The target was thioredoxin from Chromatiales.

Target sequence: MTLLPPVVVADARFDLDSYKGKVVYVDFWASWCTPCRASFPFMQSLAEEYGDSLQIVAINVDKNRADADRFLERFNINFDIVYDSEGVLAQSFEVKGMPTSYLYNREGQLISYHIGFRNKDIGELESAIARTINDQE

Starting binder: VPLEAITPEILDRLVREFARDNGDDPDFAGSNILFEAQHGITNPRSSLGRFIRYARARGVRVDLERLRNDPSYRRIFQ

Here is the predicted structure of the unmutated complex.
Amino acid sequence: MTLLPPVVVADARFDLDSYKGKVVYVDFWASWCTPCRASFPFMQSLAEEYGDSLQIVAINVDKNRADADRFLERFNINFDIVYDSEGVLAQSFEVKGMPTSYLYNREGQLISYHIGFRNKDIGELESAIARTINDQE
Amino acid sequence: VPLEAITPEILDRLVREFARDNGDDPDFAGSNILFEAQHGITNPRSSLGRFIRYARARGVRVDLERLRNDPSYRRIFQ
């Protein structure tokens, strides 16, 4: 087709459709976010445990990318990093705090989201992810 | 501009009080204020806009330039 299709948001930097068929865990983070230091080991362990069954996408909101890269140096990153240096994705998701995570099933449907990250939250997050991976929802 | 001393302890207390008064989690409300400051989100209904007004009503002026550019000031909100 040589005609341009109708376009609403043609240039989105994050495209959930590219992950169709996978359970997706999206995490919004910043280098200045103290609790984000705890959420990264959690995501590393999820990536190790679930492999191809779980797609983890960590979306960075730092204005200065060098600050994000300095933060990442302390971790052995085994999941996708997306840079949202202009804050467009964070605003479109209406993020209300850092970190914030979103869980999508294989059909791209939002299952849940979670604001913040505390050690007491790990069990709930793990259970939701495991159910979503093992579920036909 | 008021000449009142603004300490990290006063700002931290105000952020936590602001969060509670809005039904937000005081442990994470500062992060949204920081995000909005860094990205120039200044509309009156934003978390940053509401916090500036909240602090001003209590005699405290939030320094937007420091909030964007001063790491020691930003730590108050982290």

All structures and effects reported here come from computational prediction, and none was measured.

The first trial, Pro2Ser/Arg74Ala, seemed in the model to diminish affinity. Neither binder residue, Pro2 in the opening loop or Arg74 in the last helix, had a steady contact with the target, yet the variant could not be placed reliably. The contacts did not explain the loss, and the starting design remained the running best.

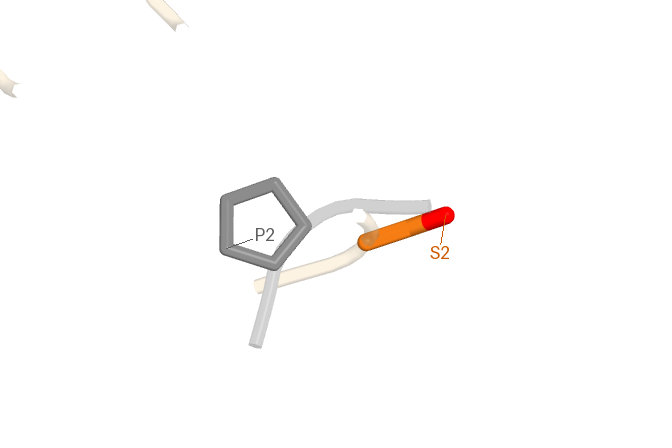
Pro2Ser overlaid on the earlier pose, with the old side chain gray and the new one orange; target residues, blue in these close-ups, are too distant to appear. Here and below, any dashes link polar atoms that lie close in one sampled model; the text counts only contacts that most of the models share.

With Arg74Ala/Phe77Tyr, the binder was predicted to bind less avidly. Both positions lay in the last helix without lasting target contacts, and no dependable pose emerged. Arg74Ala was common to both trials so far, which made it a suspect without isolating it.

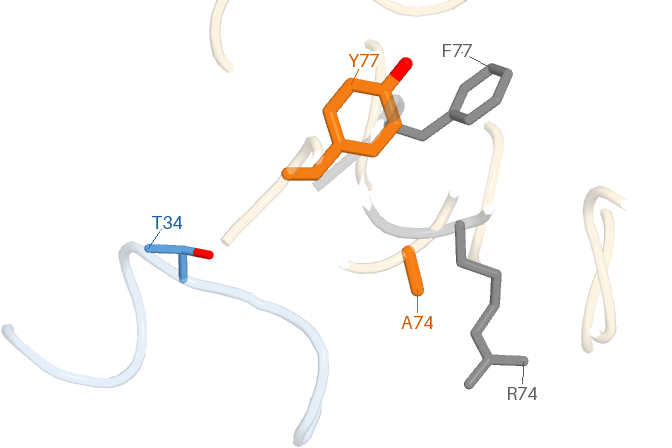
Phe77Tyr and Arg74Ala overlaid on the earlier pose, with target Thr34.

Introduced into the binder, Asp25Ser/Asn32Ser/Phe35Leu gave a compromised predicted affinity. Asp25, in a loop, had formed a salt bridge with target Arg118. In helix 2, Asn32 had rested against target Lys96, and Phe35 against target Trp32, Val61, Gly87, Ala90, Gln91 and Met98. Removing a charge and shrinking two side chains could each have contributed, but the new pose was too uncertain to tell.

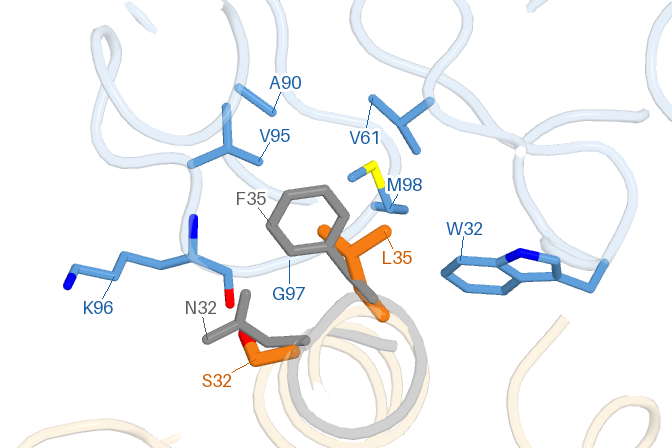
Phe35Leu and Asn32Ser overlaid on the earlier pose, with target Trp32, Val61, Lys96 and Met98.

Phe28Trp/Leu34Trp came next, and binding dropped, per the model. Both sat in helix 2, where Phe28 had lain against target Pro35, Gly116 and Arg118, and Leu34 against target Trp32. Two bulky indole rings may have crowded this face, though the model settled on no arrangement that could show it.

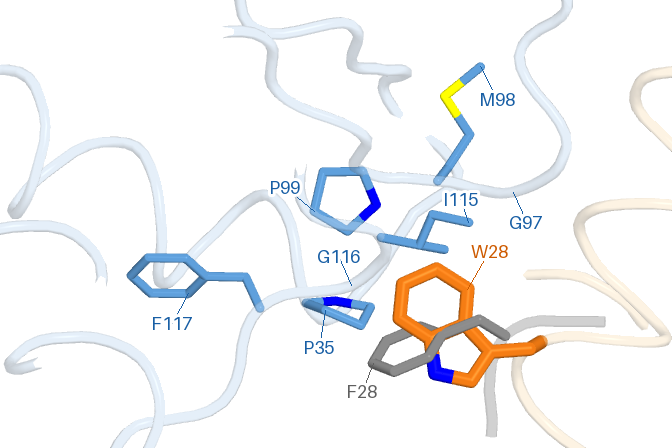
Phe28Trp with target Pro35, Pro99, Gly116 and Phe117.

For the binder carrying Phe35Tyr/Asn43Asp, the computed association was disfavored relative to the running best, and its placement was uncertain. Asn43 was a loop residue with no regular target partner. Tyrosine added a hydroxyl to a ring in largely nonpolar surroundings, where burying a polar group can be costly.

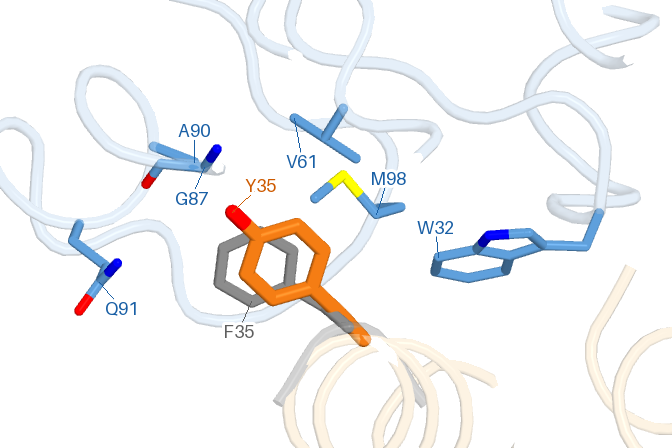
Phe35Tyr overlaid on the earlier pose, with target Trp32, Val61, Ala90 and Met98.

Leu11Phe/Leu64Ala/Phe77Tyr seemed to enhance predicted affinity greatly, and became the running best. Positions 11 and 64, in helices 1 and 4, made no steady target contact before or after. Tyr77, unlike the phenylalanine, lay against target Trp32, and its backbone hydrogen-bonded to target Arg37.

The pose shifted as well. Binder Phe28 reached target Pro99, binder Ser31 traded its contacts with target Met98 for one with Cys33, and binder Asn32 bonded to the Met98 backbone. Binder Asp27 lost its salt bridge to target Arg118. Phe77Tyr had also been part of the second trial, so the gain may have depended on keeping Arg74 or on the two other edits reshaping the binder.

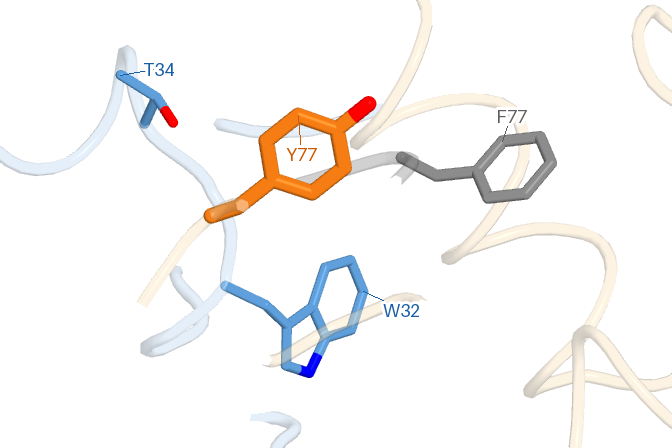
Phe77Tyr with target Trp32 and Thr34, the old binder overlaid on the new pose.

With Phe28Glu/Leu34Asn/Glu36Asp, the binder was expected to bind far less avidly, and it had no well-defined pose. Phe28 had covered target Pro35, Pro99 and Gly116 through Arg118, Leu34 had met target Trp32, and Glu36 had only grazed target Lys96. Losing two hydrophobic contacts at once was one possible cause. Asparagine and aspartate also favor helices less than the residues they replaced.

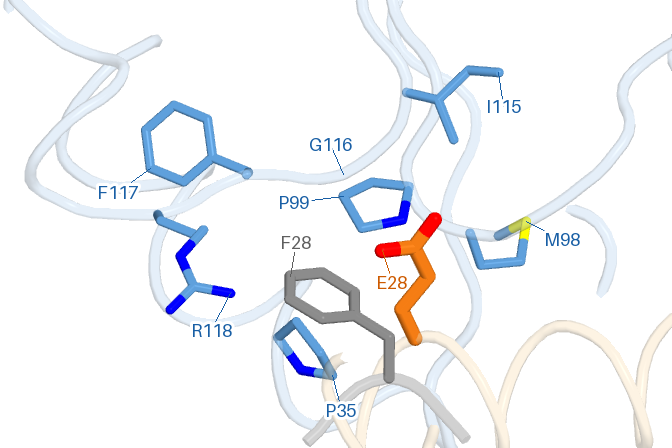
Phe28Glu overlaid on the earlier pose, with target Pro35, Pro99, Phe117 and Arg118.

Once introduced, Phe28Arg/Gln78His left the modelled affinity severely compromised. Gln78, the binder's last residue, had hydrogen-bonded to target Ser31, Asp67 and Arg37 and leaned on target Trp32. Histidine might not have reproduced that network, and arginine at 28 would have brought positive charge near target Arg118. Without a trustworthy pose, both remained inferences.

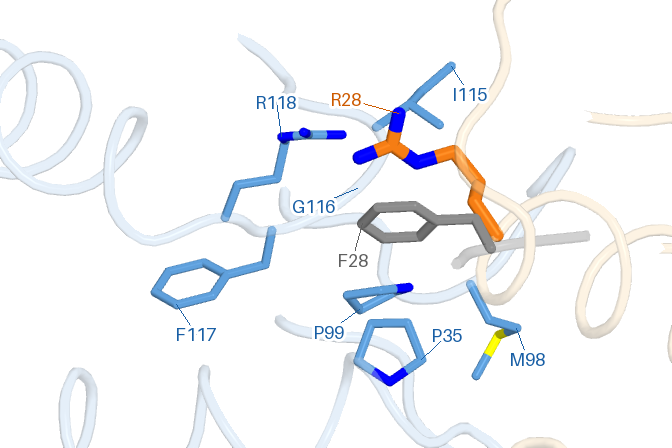
Phe28Arg overlaid on the earlier pose, with target Pro35, Pro99, Phe117 and Arg118.

Asp27Arg/Leu34Gln/Arg74Gln was tried, and binding fell steeply, per the model, which could no longer position the binder with confidence. Asp27 had only brushed target Pro35, while Leu34 and, in the shifted pose, Arg74 both pressed on target Trp32. The edits thus changed two partners of that ring and reversed a charge near target Arg118.

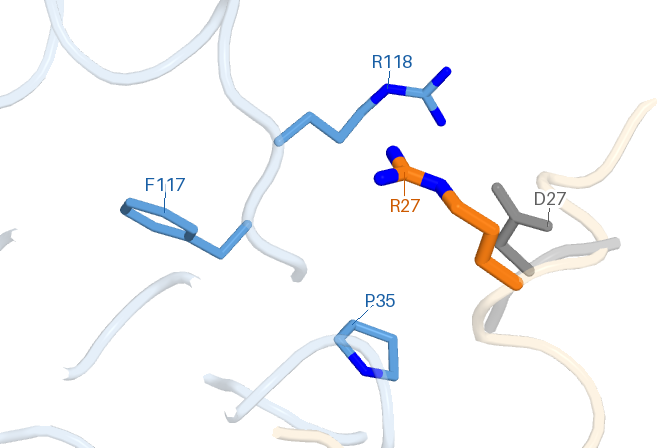
Asp27Arg overlaid on the earlier pose, with target Pro35, Phe117 and Arg118.

For Phe28Trp/Tyr77Glu/Gln78Tyr, the predicted association was strongly disfavored relative to the running best. Binder Tyr77 and Gln78 had held the tail against target Trp32 and Arg37. The edits removed the ring at 77 and the hydrogen-bonding amide at 78 while enlarging residue 28. No reliable complex resulted, and the effects could not be separated.

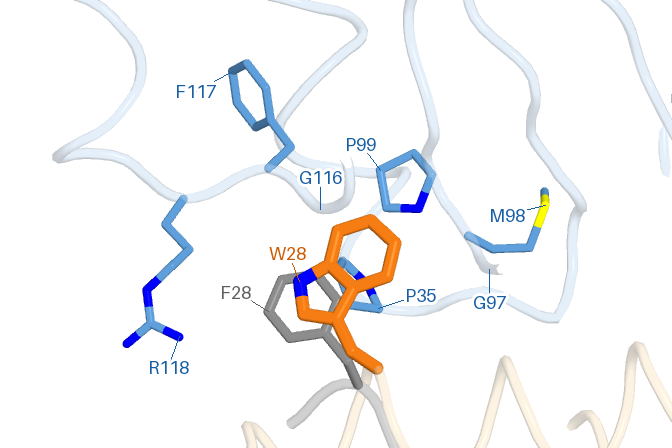
Phe28Trp overlaid on the earlier pose, with target Pro35, Pro99, Phe117 and Arg118.

Ala5Asn/Arg74Ala seemed to diminish computed affinity sharply and left the pose unresolved. Ala5, in the opening loop, had no lasting target contact, so losing the long Arg74 side chain from target Trp32 was the likelier cause. Arg74Ala had also accompanied losses before that contact existed, so the arginine might additionally have supported the binder's own structure.

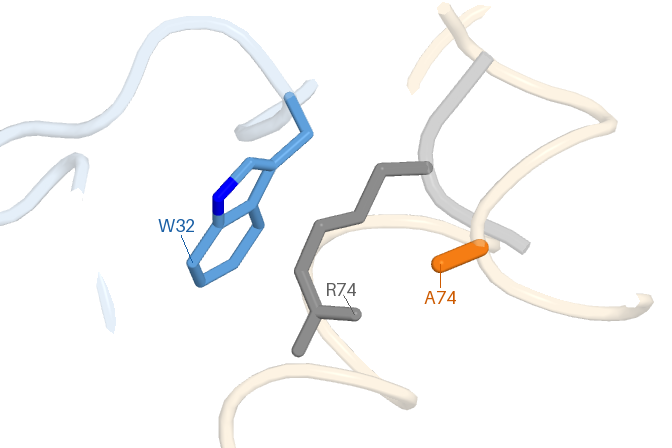
Arg74Ala with target Trp32.

With Phe28Asn/Ser31Arg, the modelled binder bound much less avidly. Binder Ser31 had sat against target Trp32 and Cys33, at the thioredoxin active site, where a long, charged arginine might not fit. Asparagine also gave up the broad nonpolar surface of Phe28. The variant's placement was too doubtful to distinguish these explanations.

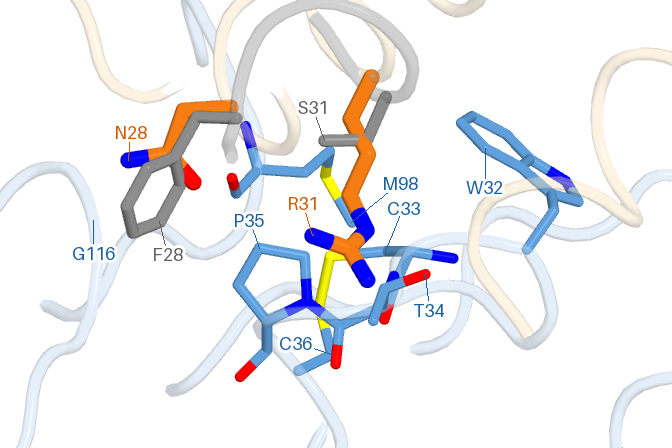
Phe28Asn and Ser31Arg overlaid on the earlier pose, with target Trp32, Cys33, Pro35 and Met98.

Introduced together, Phe28Tyr/Asn32Pro/Tyr77Leu gave a badly compromised predicted affinity and no credible pose. Proline could not replace the hydrogen bond from binder Asn32 to the target Met98 backbone, and it probably disrupted helix 2. The other edits added a hydroxyl at 28 and removed an aromatic partner of target Trp32.

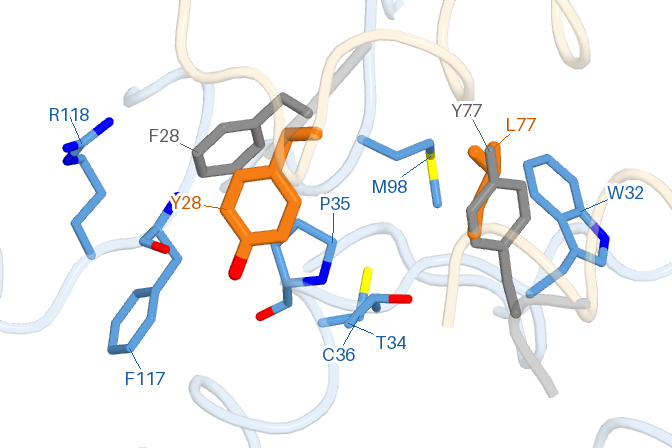
Phe28Tyr and Tyr77Leu overlaid on the earlier pose, with target Trp32, Pro35, Met98 and Arg118.

Glu36Gln/His39Gln followed; binding rose substantially, per the model, and both edits were carried forward. In helix 2, Glu36 had scarcely reached target Lys96, and His39 had only skimmed target Val61, Gly87 and Ala90. Now Gln36 hydrogen-bonded to the backbone of Lys96 and Gln39 to that of Gly87, while binder Asn32 gained a contact with target Gly97. Flexible amides, which both donate and accept hydrogen bonds, appeared to suit these exposed loop backbones, although neither edit was tested alone.

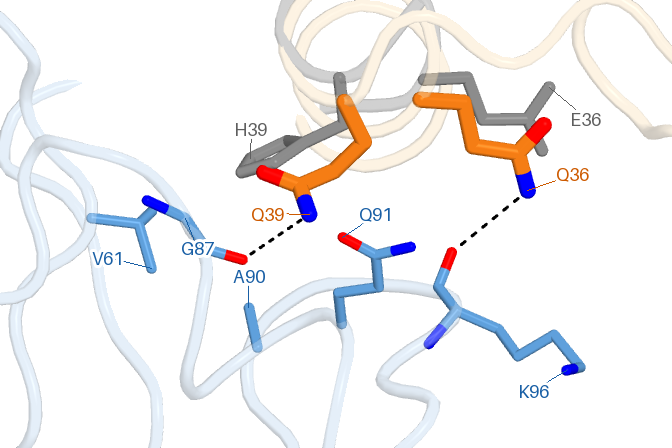
His39Gln and Glu36Gln with target Val61, Gly87, Ala90 and Lys96.

For the binder carrying Ile10Glu/Phe28Asn, the computed association was favored over the running best, which it replaced. Position 10, in helix 1, had no steady target contact either way. Asn28 covered less than phenylalanine had, but still met target Pro35 and Arg118 and added a hydrogen bond to the target Phe117 backbone. Binder Asp24 gained a salt bridge with Arg118, and Asp27 settled against target Thr34 and Pro35.

Three contacts were lost: binder Ser31 with target Trp32, Asn32 with target Gly97, and the recent bond from Gln39 to target Gly87. A ring at 28 was evidently dispensable here, which pointed toward Ser31Arg as the problem in the twelfth trial, although the background had changed since.

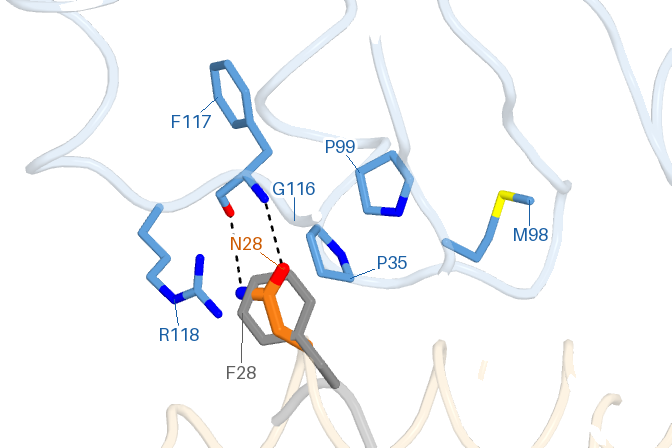
Phe28Asn with target Pro35, Phe117 and Arg118.

Asn28Val/Phe35Tyr/Gln36Asp seemed to diminish predicted affinity greatly and was not kept. Val28 touched only target Arg118, losing Pro35 and the bond to Phe117. Tyr35 gained a hydrogen bond to the target Val95 backbone but lost contact with Val61, Ala90 and Gly97. The shorter Asp36 no longer bonded to target Lys96, and binder Gln78 lost its bond to target Asp67. One new hydrogen bond apparently could not offset these losses.

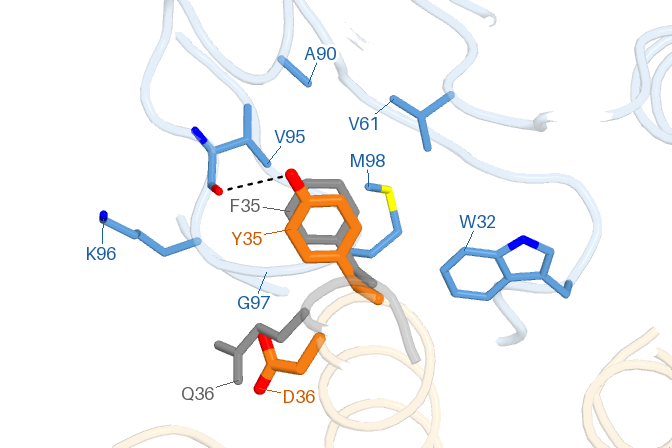
Phe35Tyr and Gln36Asp with target Trp32, Val61, Val95, Lys96 and Met98.

The best design overall came from the fifteenth trial and carried Ile10Glu/Leu11Phe/Phe28Asn/Glu36Gln/His39Gln/Leu64Ala/Phe77Tyr. It was predicted to bind far better than the start, with a confidently modelled interface.

Final binder: VPLEAITPEEFDRLVREFARDNGDDPDNAGSNILFQAQQGITNPRSSLGRFIRYARARGVRVDAERLRNDPSYRRIYQ

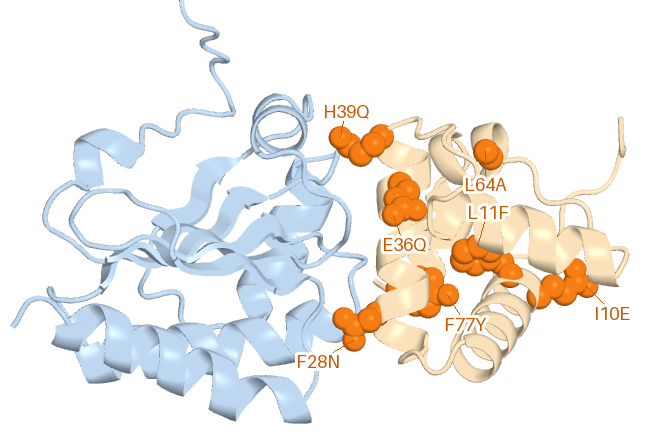
The final complex, with the target pale blue, the binder pale orange and the side chains that differ from the start as orange spheres.

The predictions favored a binder that surrounded target Trp32 from helix 2 and the tail, using Leu34, Phe35, Arg74, Tyr77 and Gln78. Phenylalanine suited position 35, where it also covered target Val61, Ala90 and Val95 through Met98. Around that core, they favored neutral polar side chains that bonded to target backbone: Asn28 to Phe117, Ser31 and Asn32 to Met98, Gln36 to Lys96, and Gln38 to Val61. At the edges, an acidic binder residue, Asp24, paired with target Arg118, and binder Gln78 bonded to target Ser31 and Asp67.

Because edits always came in groups, the warnings are provisional. The predictions argued against replacing binder Leu34, Phe35, Arg74, Tyr77 or Gln78, and against tryptophan or a charge at 28, arginine at 27 or 31, proline at 32 and aspartate at 36. One like-charge pairing, binder Arg68 near target Lys63, remained in the final model, and no trial changed that arginine.